The target is the bacterial ferric uptake regulation protein.

Target sequence: MLEHLKGKGLRWTRQRDVILENFIAAQKHISAQELYELVKKSSPEIGYATVYRCLNLFVDVGIAKERRFDEERVRYESAIFADHHDHLICTECGTIVEFEDERIEKLQDLIASGHGFAVTNHRLELYGKCPKCS

Starting nanobody, numbered sequentially along the chain: QVQLQESGGGLVQPGGSLRLSCAASGSDFRIPAMGWYRQVPGKERELVATIFPSGNTKFADSARGRFTISRGNAKNTVYLQMNNLKPEDTAVYYCWSLYVSGRLSQTWGQGTQVTVSS

Modelled complex:
């Protein structure tokens, strides 16, 4: 019960150090498979399941966020940022472009105040084709 | 419980240099990653540089080639050398660390102001 949870929480291994370094050094949005490919280059003894469980641990402790665009496109990103970005997502190749635009923020504030809302958060995802896939 | 102390911020002219330092303190801990983030008012914190126990580093594109990150003689101290500073580098710079004391945790310093003015 508590010993089981303590065992999981206290067992921080060298394998997890390798996975962590690769995660933080990698691209901002990375899949479990992509992280596995990076990790096995330097530590081939580390299996996919270990990488996947470690990503779940990073989500649990708050250093990663899971982004699920659909059942086949699960990406992980660092959760150390204080605020959000809006996303452009290519429906063909899966490229993600982050953006932040003050004009969008102002329009959202105007619309919300017109309806009597005090906005605390928003999420904006735009799906389409990137220039390479157009 | 790990605490971070930053120092070295200040006012500098464009093209100038600053060196930030950060020291981690506490008992029975290990640091798998340590580095620097910065924040311009009204914007999110962004990565500047990270250093790992392996000696590997990661830099934001805006910092590559101008900034370096290194460890001091005490392994729990890192330095950010910032050269050829530009007005857009003006921000509060936060030391950030992951640490292991039983469990993996993260901690932030209180921040140090860097101002690059013409």
């Amino acid at each position: 019960m508590l010993e089981h949870l303590k065992g999981k929480g206290l067992r921080w291994t060298r394998q997890r150090d390798v996975i962590l370094e690769n995660f933080i050094a990698a691209q901002k949005h990375i899949s479990a498979q992509e992280l596995y490919e990076l990790v096995k280059k330097s530590s081939p003894e580390i299996g996919y399941a270990t990488v996947y469980r470690c990503l779940n641990l990073f989500v649990d402790v708050g250093i990663a966020k899971e982004r699920r665009f659909d059942e086949e496109r699960v990406r992980y990103e660092s959760a150390i940022f204080a605020d959000h970005h809006d996303h452009l997502i290519c429906t063909e190749c899966g490229t993600i472009v982050e953006f932040e635009d003050e004009r969008i923020e102002k329009l959202q504030d105007l619309i919300a105040s017109g309806h009597g809302f005090a906005v605390t958060n928003h999420r904006l995802e735009l799906y389409g084709k990137c220039p390479k896939c157009s | 419980q790990v605490q971070l102390q930053e120092s070295g911020g200040g006012l500098v002219q464009p093209g100038g240099s600053l060196r930030l330092s950060c020291a981690a303190s506490g008992s029975d801990f290990r640091i798998p990653a340590m580095g620097w983030y910065r924040q311009v008012p009204g914007k999110e914190r962004e990565l500047v540089a990270t250093i790992f126990p392996s000696g590997n580093t990661k830099f934001a594109d805006s910092a590559r080639g101008r900034f370096t990150i290194s460890r001091g003689n005490a392994k729990n101290t890192v330095y950010l050398q910032m050269n050829n500073l530009k007005p857009e580098d003006t921000a509060v710079y936060y030391c950030w660390s992951l640490y292991v004391s039983g469990r993996l945790s993260q901690t932030w310093g209180q921040g140090t102001q860097v101002t690059v003015s013409s």

All structures and binding outcomes here are computer predictions, not measurements.

What does Q106R, in the binder's CDR3, do to binding?

Prediction: The edit is predicted to strengthen binding. Q106 only grazes the target's G62, I63 and I80, whereas R106 hydrogen-bonds to the backbone of G62 and A79 and rests against I63. Arginine's reach and its several donor groups probably suit these loop carbonyls. The pose shifts, adding contacts from the binder's W96 and L104 to the target's F81 and V61, respectively. This variant becomes the parent sequence.

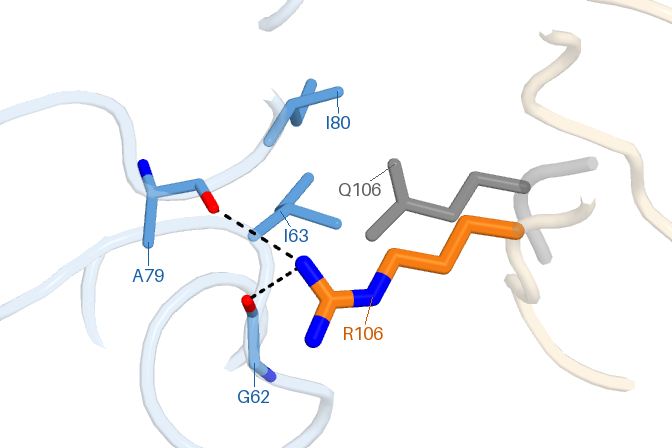
Q106R beside the target's G62, I63, A79 and I80, with the old side chain gray, the new one orange and target residues blue. The close-ups each come from a single predicted structure, whose polar contacts are dashed; the description keeps to bonds found in a majority of the models.

How does the binder fare with A33L in CDR1 and L104F in CDR3?

Prediction: The pair is predicted to diminish binding. In the parent sequence, A33 brushes the target's I24, and L104 sits against its W12, F58 and V61. The variant cannot be placed reliably. Both side chains grow, so crowding is plausible, though either could be responsible. Neither edit is kept.

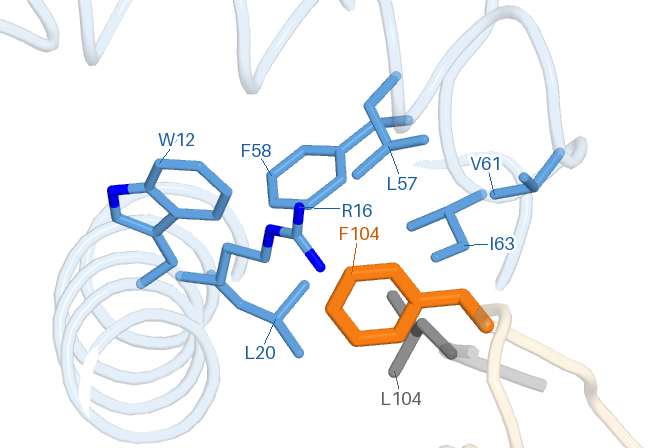
L104F among target residues including W12, F58, V61 and I63.

What about L104V on its own?

Prediction: This variant is predicted to bind more weakly and is set aside. No dependable pose emerges to compare with leucine's packing on the target's W12, F58 and V61. Valine is still hydrophobic but shorter, and with the rest of the binder as it stands, it may reach that patch less well.

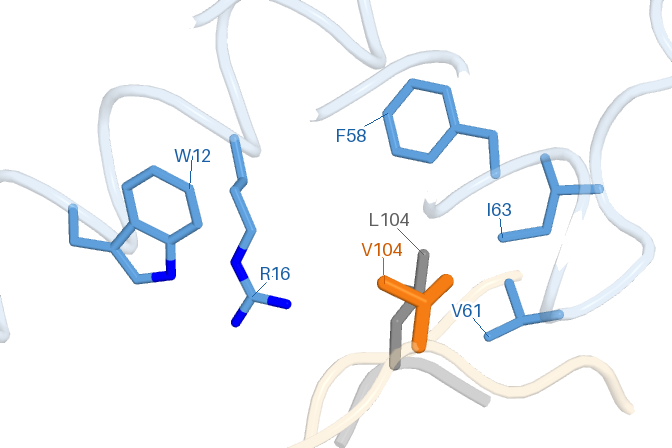
L104V near the target's W12, F58, V61 and I63.

What follows from S54N in CDR2?

Prediction: The edit is predicted to weaken binding sharply. S54 hydrogen-bonds to E21 on a target helix, while the asparagine variant has no clear binding position. Asparagine can also donate a hydrogen bond, so the size and geometry of serine probably matter as well as its polarity. The parent sequence keeps S54.

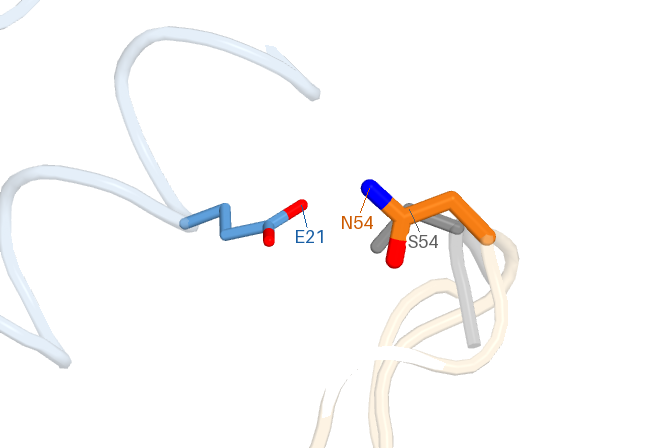
S54N by the target's E21, with the variant laid onto the earlier pose.

Staying in CDR2, what is the effect of F52Y?

Prediction: Tyrosine is predicted to diminish binding, so F52 stays. The phenylalanine ring lies against the target's E21 and I24, and the variant's placement is uncertain. The added hydroxyl may be hard to accommodate where the ring meets the helix.

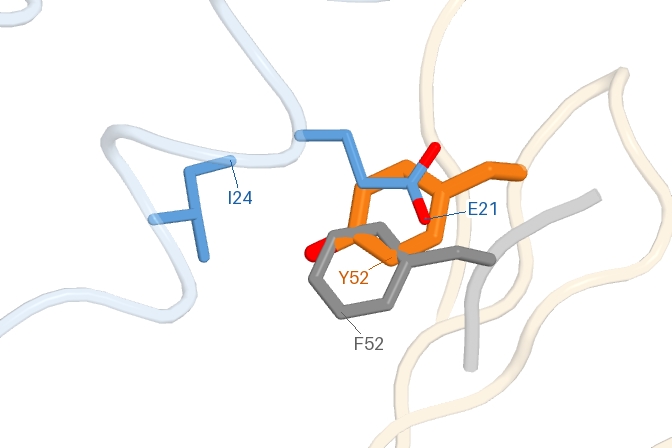
F52Y beside the target's E21 and I24.

What happens when P32S in CDR1, K58M in CDR2 and S105R in CDR3 come together?

Prediction: Predicted binding is about unchanged, although the binder adopts a different pose. P32 rests on the target's W12 and L20, while S32 only skims I24, I80 and F81. K58 hydrogen-bonds to the backbone of the target's I24 and touches A25, while M58 lies against L10 and W12. Position 105 has no lasting contact as either residue. One arrangement seems to have been traded for a comparable one, and the parent sequence stands.

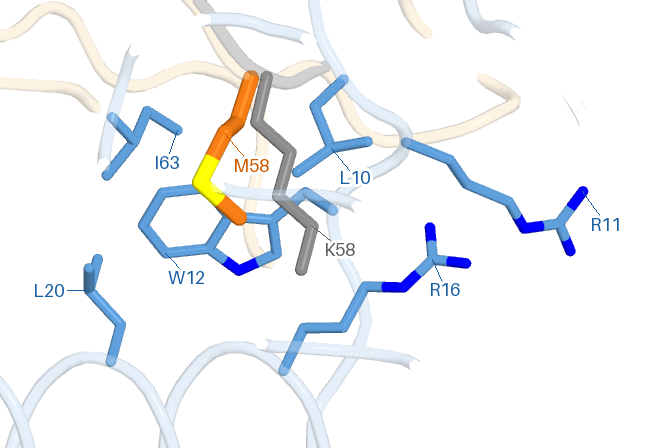
K58M near the target's L10, W12 and L20, with the old binder laid onto the new pose.

How do S54D in CDR2 and G102E in CDR3 affect the complex?

Prediction: Together they are predicted to weaken binding greatly, and both are dropped. S54 bonds to the target's E21, and G102 grazes its L10; the variant yields no trustworthy pose. Aspartate would put a negative charge beside E21, which could repel it. Losing glycine's flexibility might also contribute, and this trial cannot separate the two.

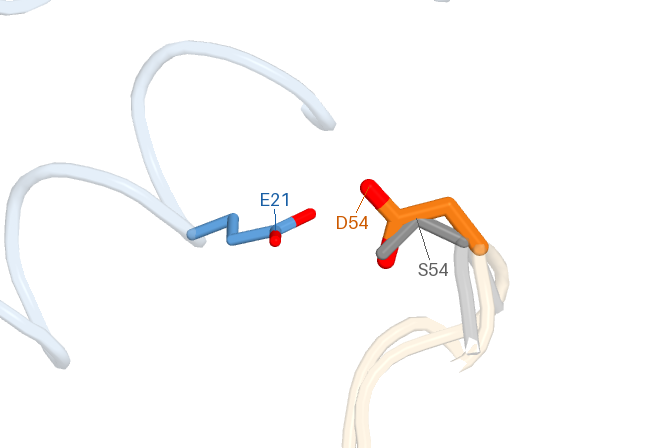
S54D by the target's E21, with the variant laid onto the earlier pose.

What comes of the neighbouring CDR3 edits L98Q and Y99W?

Prediction: The variant is predicted to bind far more weakly and is not kept. L98 nestles against the target's L20, I63 and I80, while Y99 has no consistent contact. The new complex is too uncertain to read. A polar amide among these hydrophobic side chains is a likely cost, though the bulkier tryptophan may share the blame.

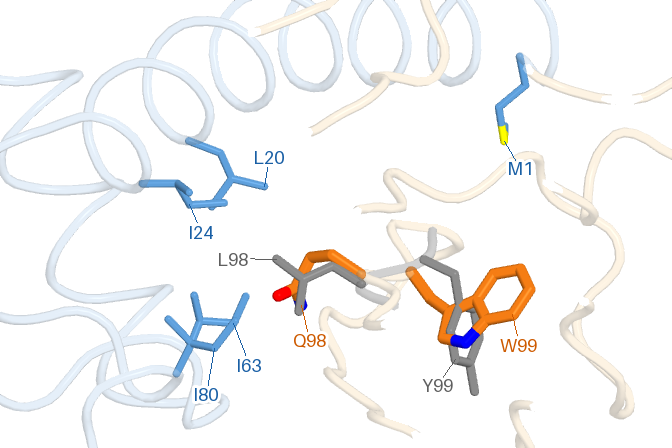
L98Q and Y99W with target residues including L20, I24, I63 and I80.

Elsewhere in CDR3, what does S101L do?

Prediction: The edit is predicted to leave binding much as it is. Neither serine nor leucine stays in touch with the target, so the extra hydrophobic surface presumably finds no partner. The parent sequence retains S101.

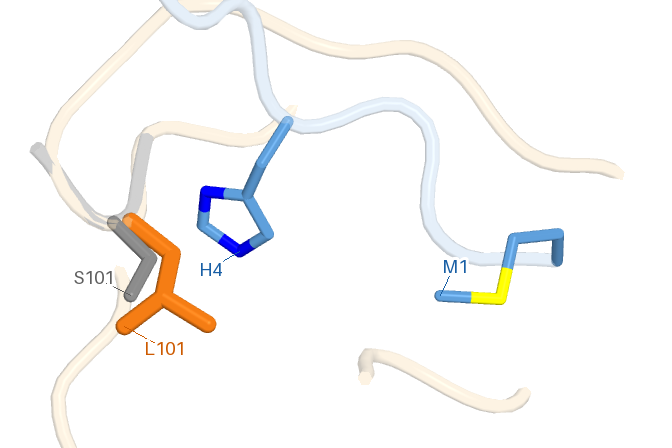
S101L with the target's M1 and H4.

Back in CDR2, how does F52L perform?

Prediction: Leucine is predicted to weaken binding and is not adopted. F52 covers the target's E21 and I24, but the leucine variant settles into no convincing pose. Hydrophobicity alone seems insufficient, and the broad, flat ring may be what fits this surface.

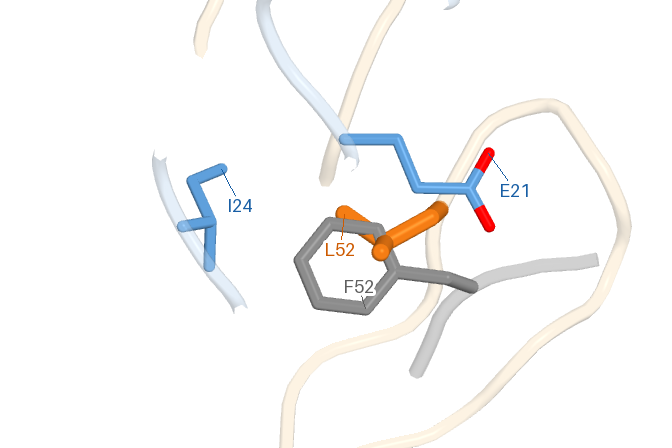
F52L next to the target's E21 and I24.

One position along, what is the result of P53S?

Prediction: The edit is predicted to boost binding, and it enters the parent sequence. Neither P53 nor S53 holds a steady contact with the target here, so the contacts do not explain the gain. Removing proline's backbone constraint might help the neighbouring F52 and S54 settle.

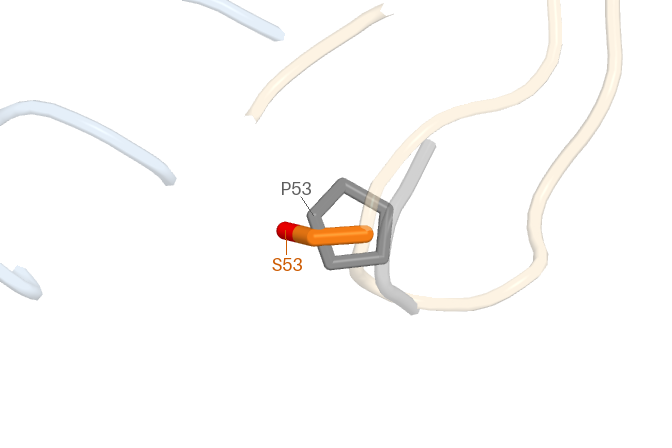
P53S, with the old binder laid onto the new pose and no target residue close enough to draw.

What do R30N and P32S in CDR1 do alongside S54R in CDR2?

Prediction: These edits are predicted to diminish binding severely. R30 forms a salt bridge with the target's D17 and touches T13, despite lying near the like-charged R16; N30 keeps none of these contacts. S32 exchanges proline's packing on the target's L20 for a hydrogen bond to D17. R54 replaces serine's hydrogen bond to the target's E21 with a salt bridge and leans on V18. The new contacts look favorable but may not repay the loss of R30 and the bulk added at 54. The parent sequence is unchanged.

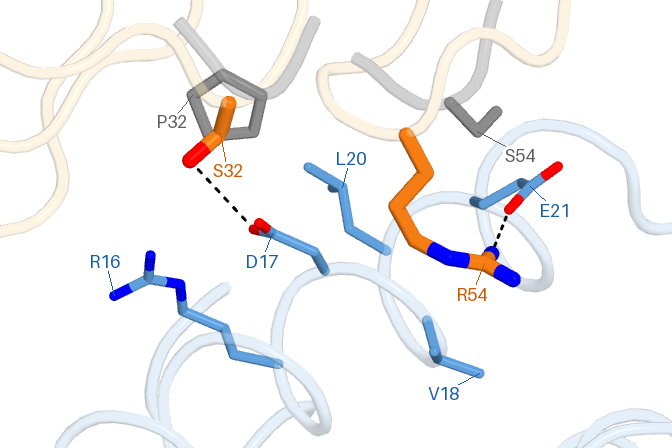
S54R and P32S near the target's D17, V18, L20 and E21.

What if P32I in CDR1 accompanies F52L and S54T in CDR2?

Prediction: The combination is predicted to bind much more weakly and is discarded. The parent sequence has P32 on the target's L20, F52 on E21 and I24, and S54 bonded to E21. The variant has no reliable placement. F52L is already unfavorable alone, and the branched side chains at 32 and 54 may add to the cost.

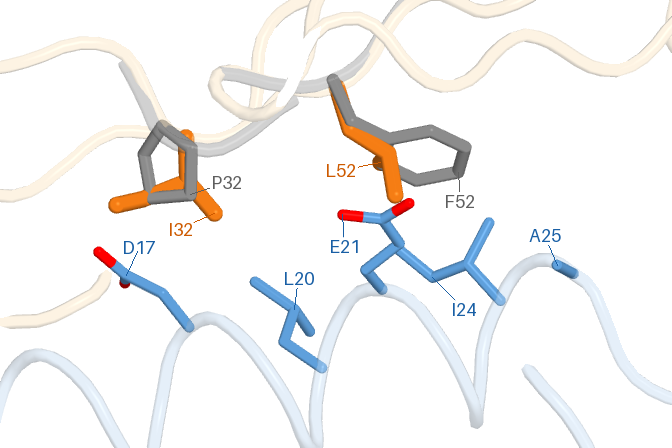
F52L and P32I near the target's L20, E21 and I24, with the variant laid onto the earlier pose.

How does P32I fare with the CDR3 edits R103T and R106N?

Prediction: This set is predicted to weaken binding, and none of it is carried forward. In a different pose, I32 only brushes the target's I24, where P32 rested on L20. T103 touches the target's L10 in place of arginine's salt bridge to D109. R106 bonds to the target's backbone at G62, A79 and I80, whereas N106 merely skims L2 and K6. Losing that anchor is a plausible cause, though it is not tested alone.

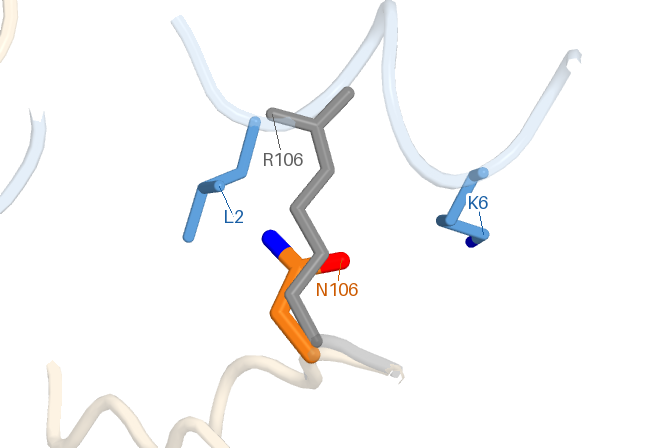
R106N near the target's L2 and K6, with the old binder laid onto the new pose.

What does F52S do in CDR2?

Prediction: Serine is predicted to diminish binding greatly, and F52 remains. The ring's packing on the target's E21 and I24 dwindles to a faint touch on E21. As the pose shifts, the binder's T50 meets the target's F81, and the binder's K58 moves its hydrogen bond from the target's A25 backbone to A26. These adjustments apparently cannot replace the ring.

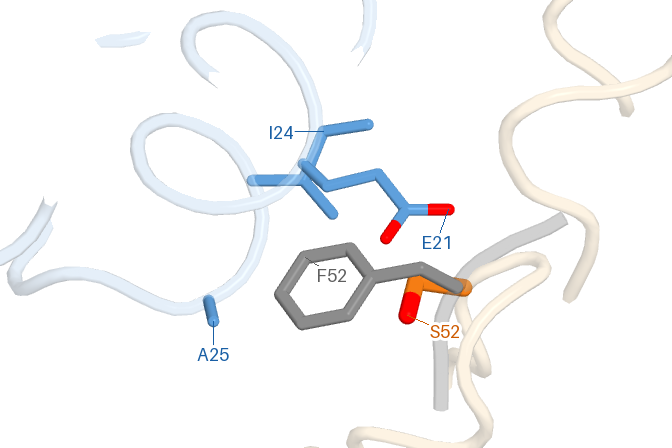
F52S beside the target's E21, I24 and A25.

What is the outcome of pairing L98I with R103T in CDR3?

Prediction: The pair is predicted to strengthen binding, and both edits join the parent sequence. I98 keeps leucine's contacts with the target's L20, I63 and I80 and adds I24. T103 gives up the salt bridge to the target's D109 and has no regular partner. The binder's W96 also loses the target's F81, and R106 loses its bond to the I80 backbone. A closer hydrophobic fit at 98 may outweigh these losses, but neither edit is isolated.

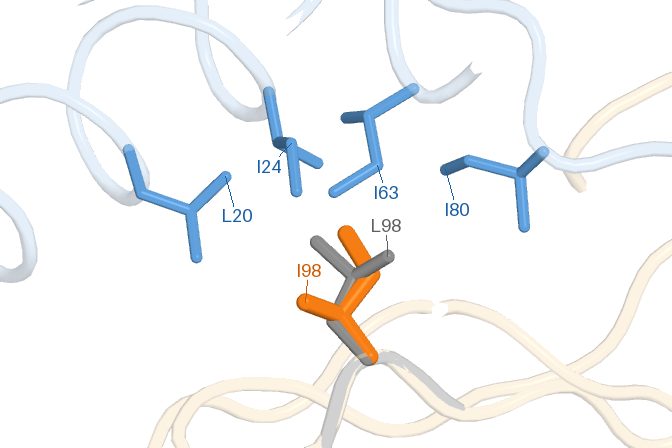
L98I among the target's L20, I24, I63 and I80, with the old binder laid onto the new pose.

What happens with R30M in CDR1 and L104D in CDR3?

Prediction: The variant is predicted to bind far more weakly and is set aside. M30 abandons the salt bridge to the target's D17 and lies against L2, L5 and W12. D104 leaves the target's hydrophobic L57, F58 and I63, only grazing G62 and K65. The pose shifts, and the binder's framework Y37 loses the target's F81, while its R45 trades a bond to the A82 backbone for a salt bridge with D83. Burying a carboxylate is costly, which may explain the retreat at 104, but either edit could drive the decline.

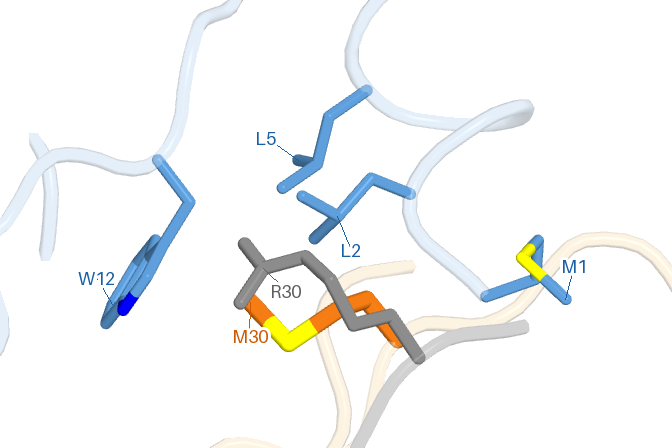
R30M near the target's L2, L5 and W12, with the old binder laid onto the new pose.

How does the binder respond to P32S in CDR1, K58M in CDR2 and L104V in CDR3?

Prediction: This variant is predicted to bind more tightly and becomes the parent sequence. S32 hydrogen-bonds to the target's D17 instead of packing on L20. M58 gives up lysine's bond to the target's A25 backbone and lies along I24, A25 and Q27. V104 keeps the target's L57, F58 and I63 and adds W12. Each edit has appeared in a trial that brought no gain, so their value probably depends on one another or on the changes now at 53, 98 and 103. None can be credited alone.

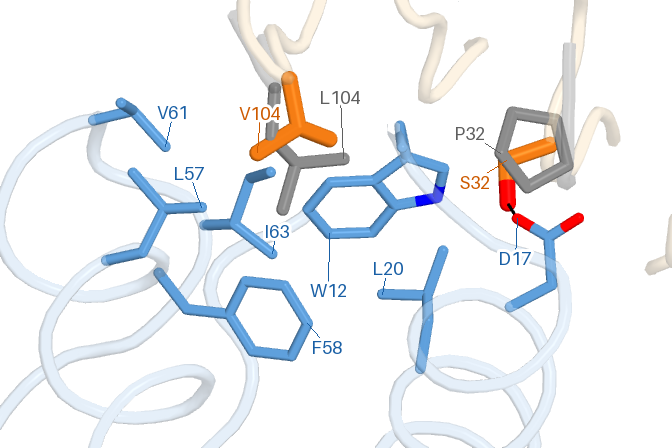
L104V and P32S near the target's W12, D17, L57, F58 and I63, with the old binder laid onto the new pose.

That variant is the best design overall, carrying P32S, P53S, K58M, L98I, R103T, L104V and Q106R. It is predicted to bind far more tightly than the starting nanobody, with moderate confidence in the modelled interface.

Final sequence: QVQLQESGGGLVQPGGSLRLSCAASGSDFRISAMGWYRQVPGKERELVATIFSSGNTMFADSARGRFTISRGNAKNTVYLQMNNLKPEDTAVYYCWSIYVSGTVSRTWGQGTQVTVSS

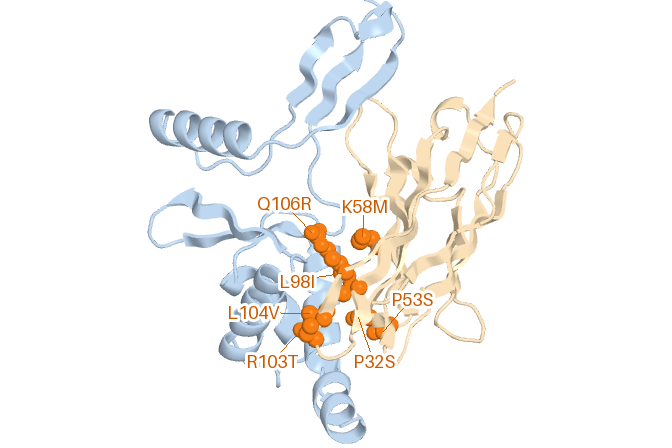
The whole final complex, with the target pale blue, the binder pale orange and side chains that differ from the start as orange spheres.

What, then, does this target want from a binder? Along its helix bearing D17 and E21, the predictions favor hydrogen-bond donors. The binder's R30, S32 and S53 engage D17 in the final model, while S54 and N56 engage E21. Next to them, the favored residue at 52 is phenylalanine, covering E21 and I24, and M58 extends the packing to A25 and Q27.

The target's hydrophobic surface appears to suit aliphatic CDR3 side chains: I98 against L20 and I63, V100 against W12, and V104 against W12, L57, F58 and I63, with the choice of leucine or valine at 104 depending on context. At the target's loops, the predictions favor arginine at 106, bonding to the backbone of G62, A79 and F81. The binder's Y37, R45, L47, W96 and W108 pack around the target's I80, F81 and A82.

The predictions argue against replacing F52 with tyrosine, leucine or serine, and against enlarging S54. Less directly, because these edits come in groups, they disfavor removing R30 or R106, putting a polar residue at 98, or placing a charge or an aromatic ring at 104.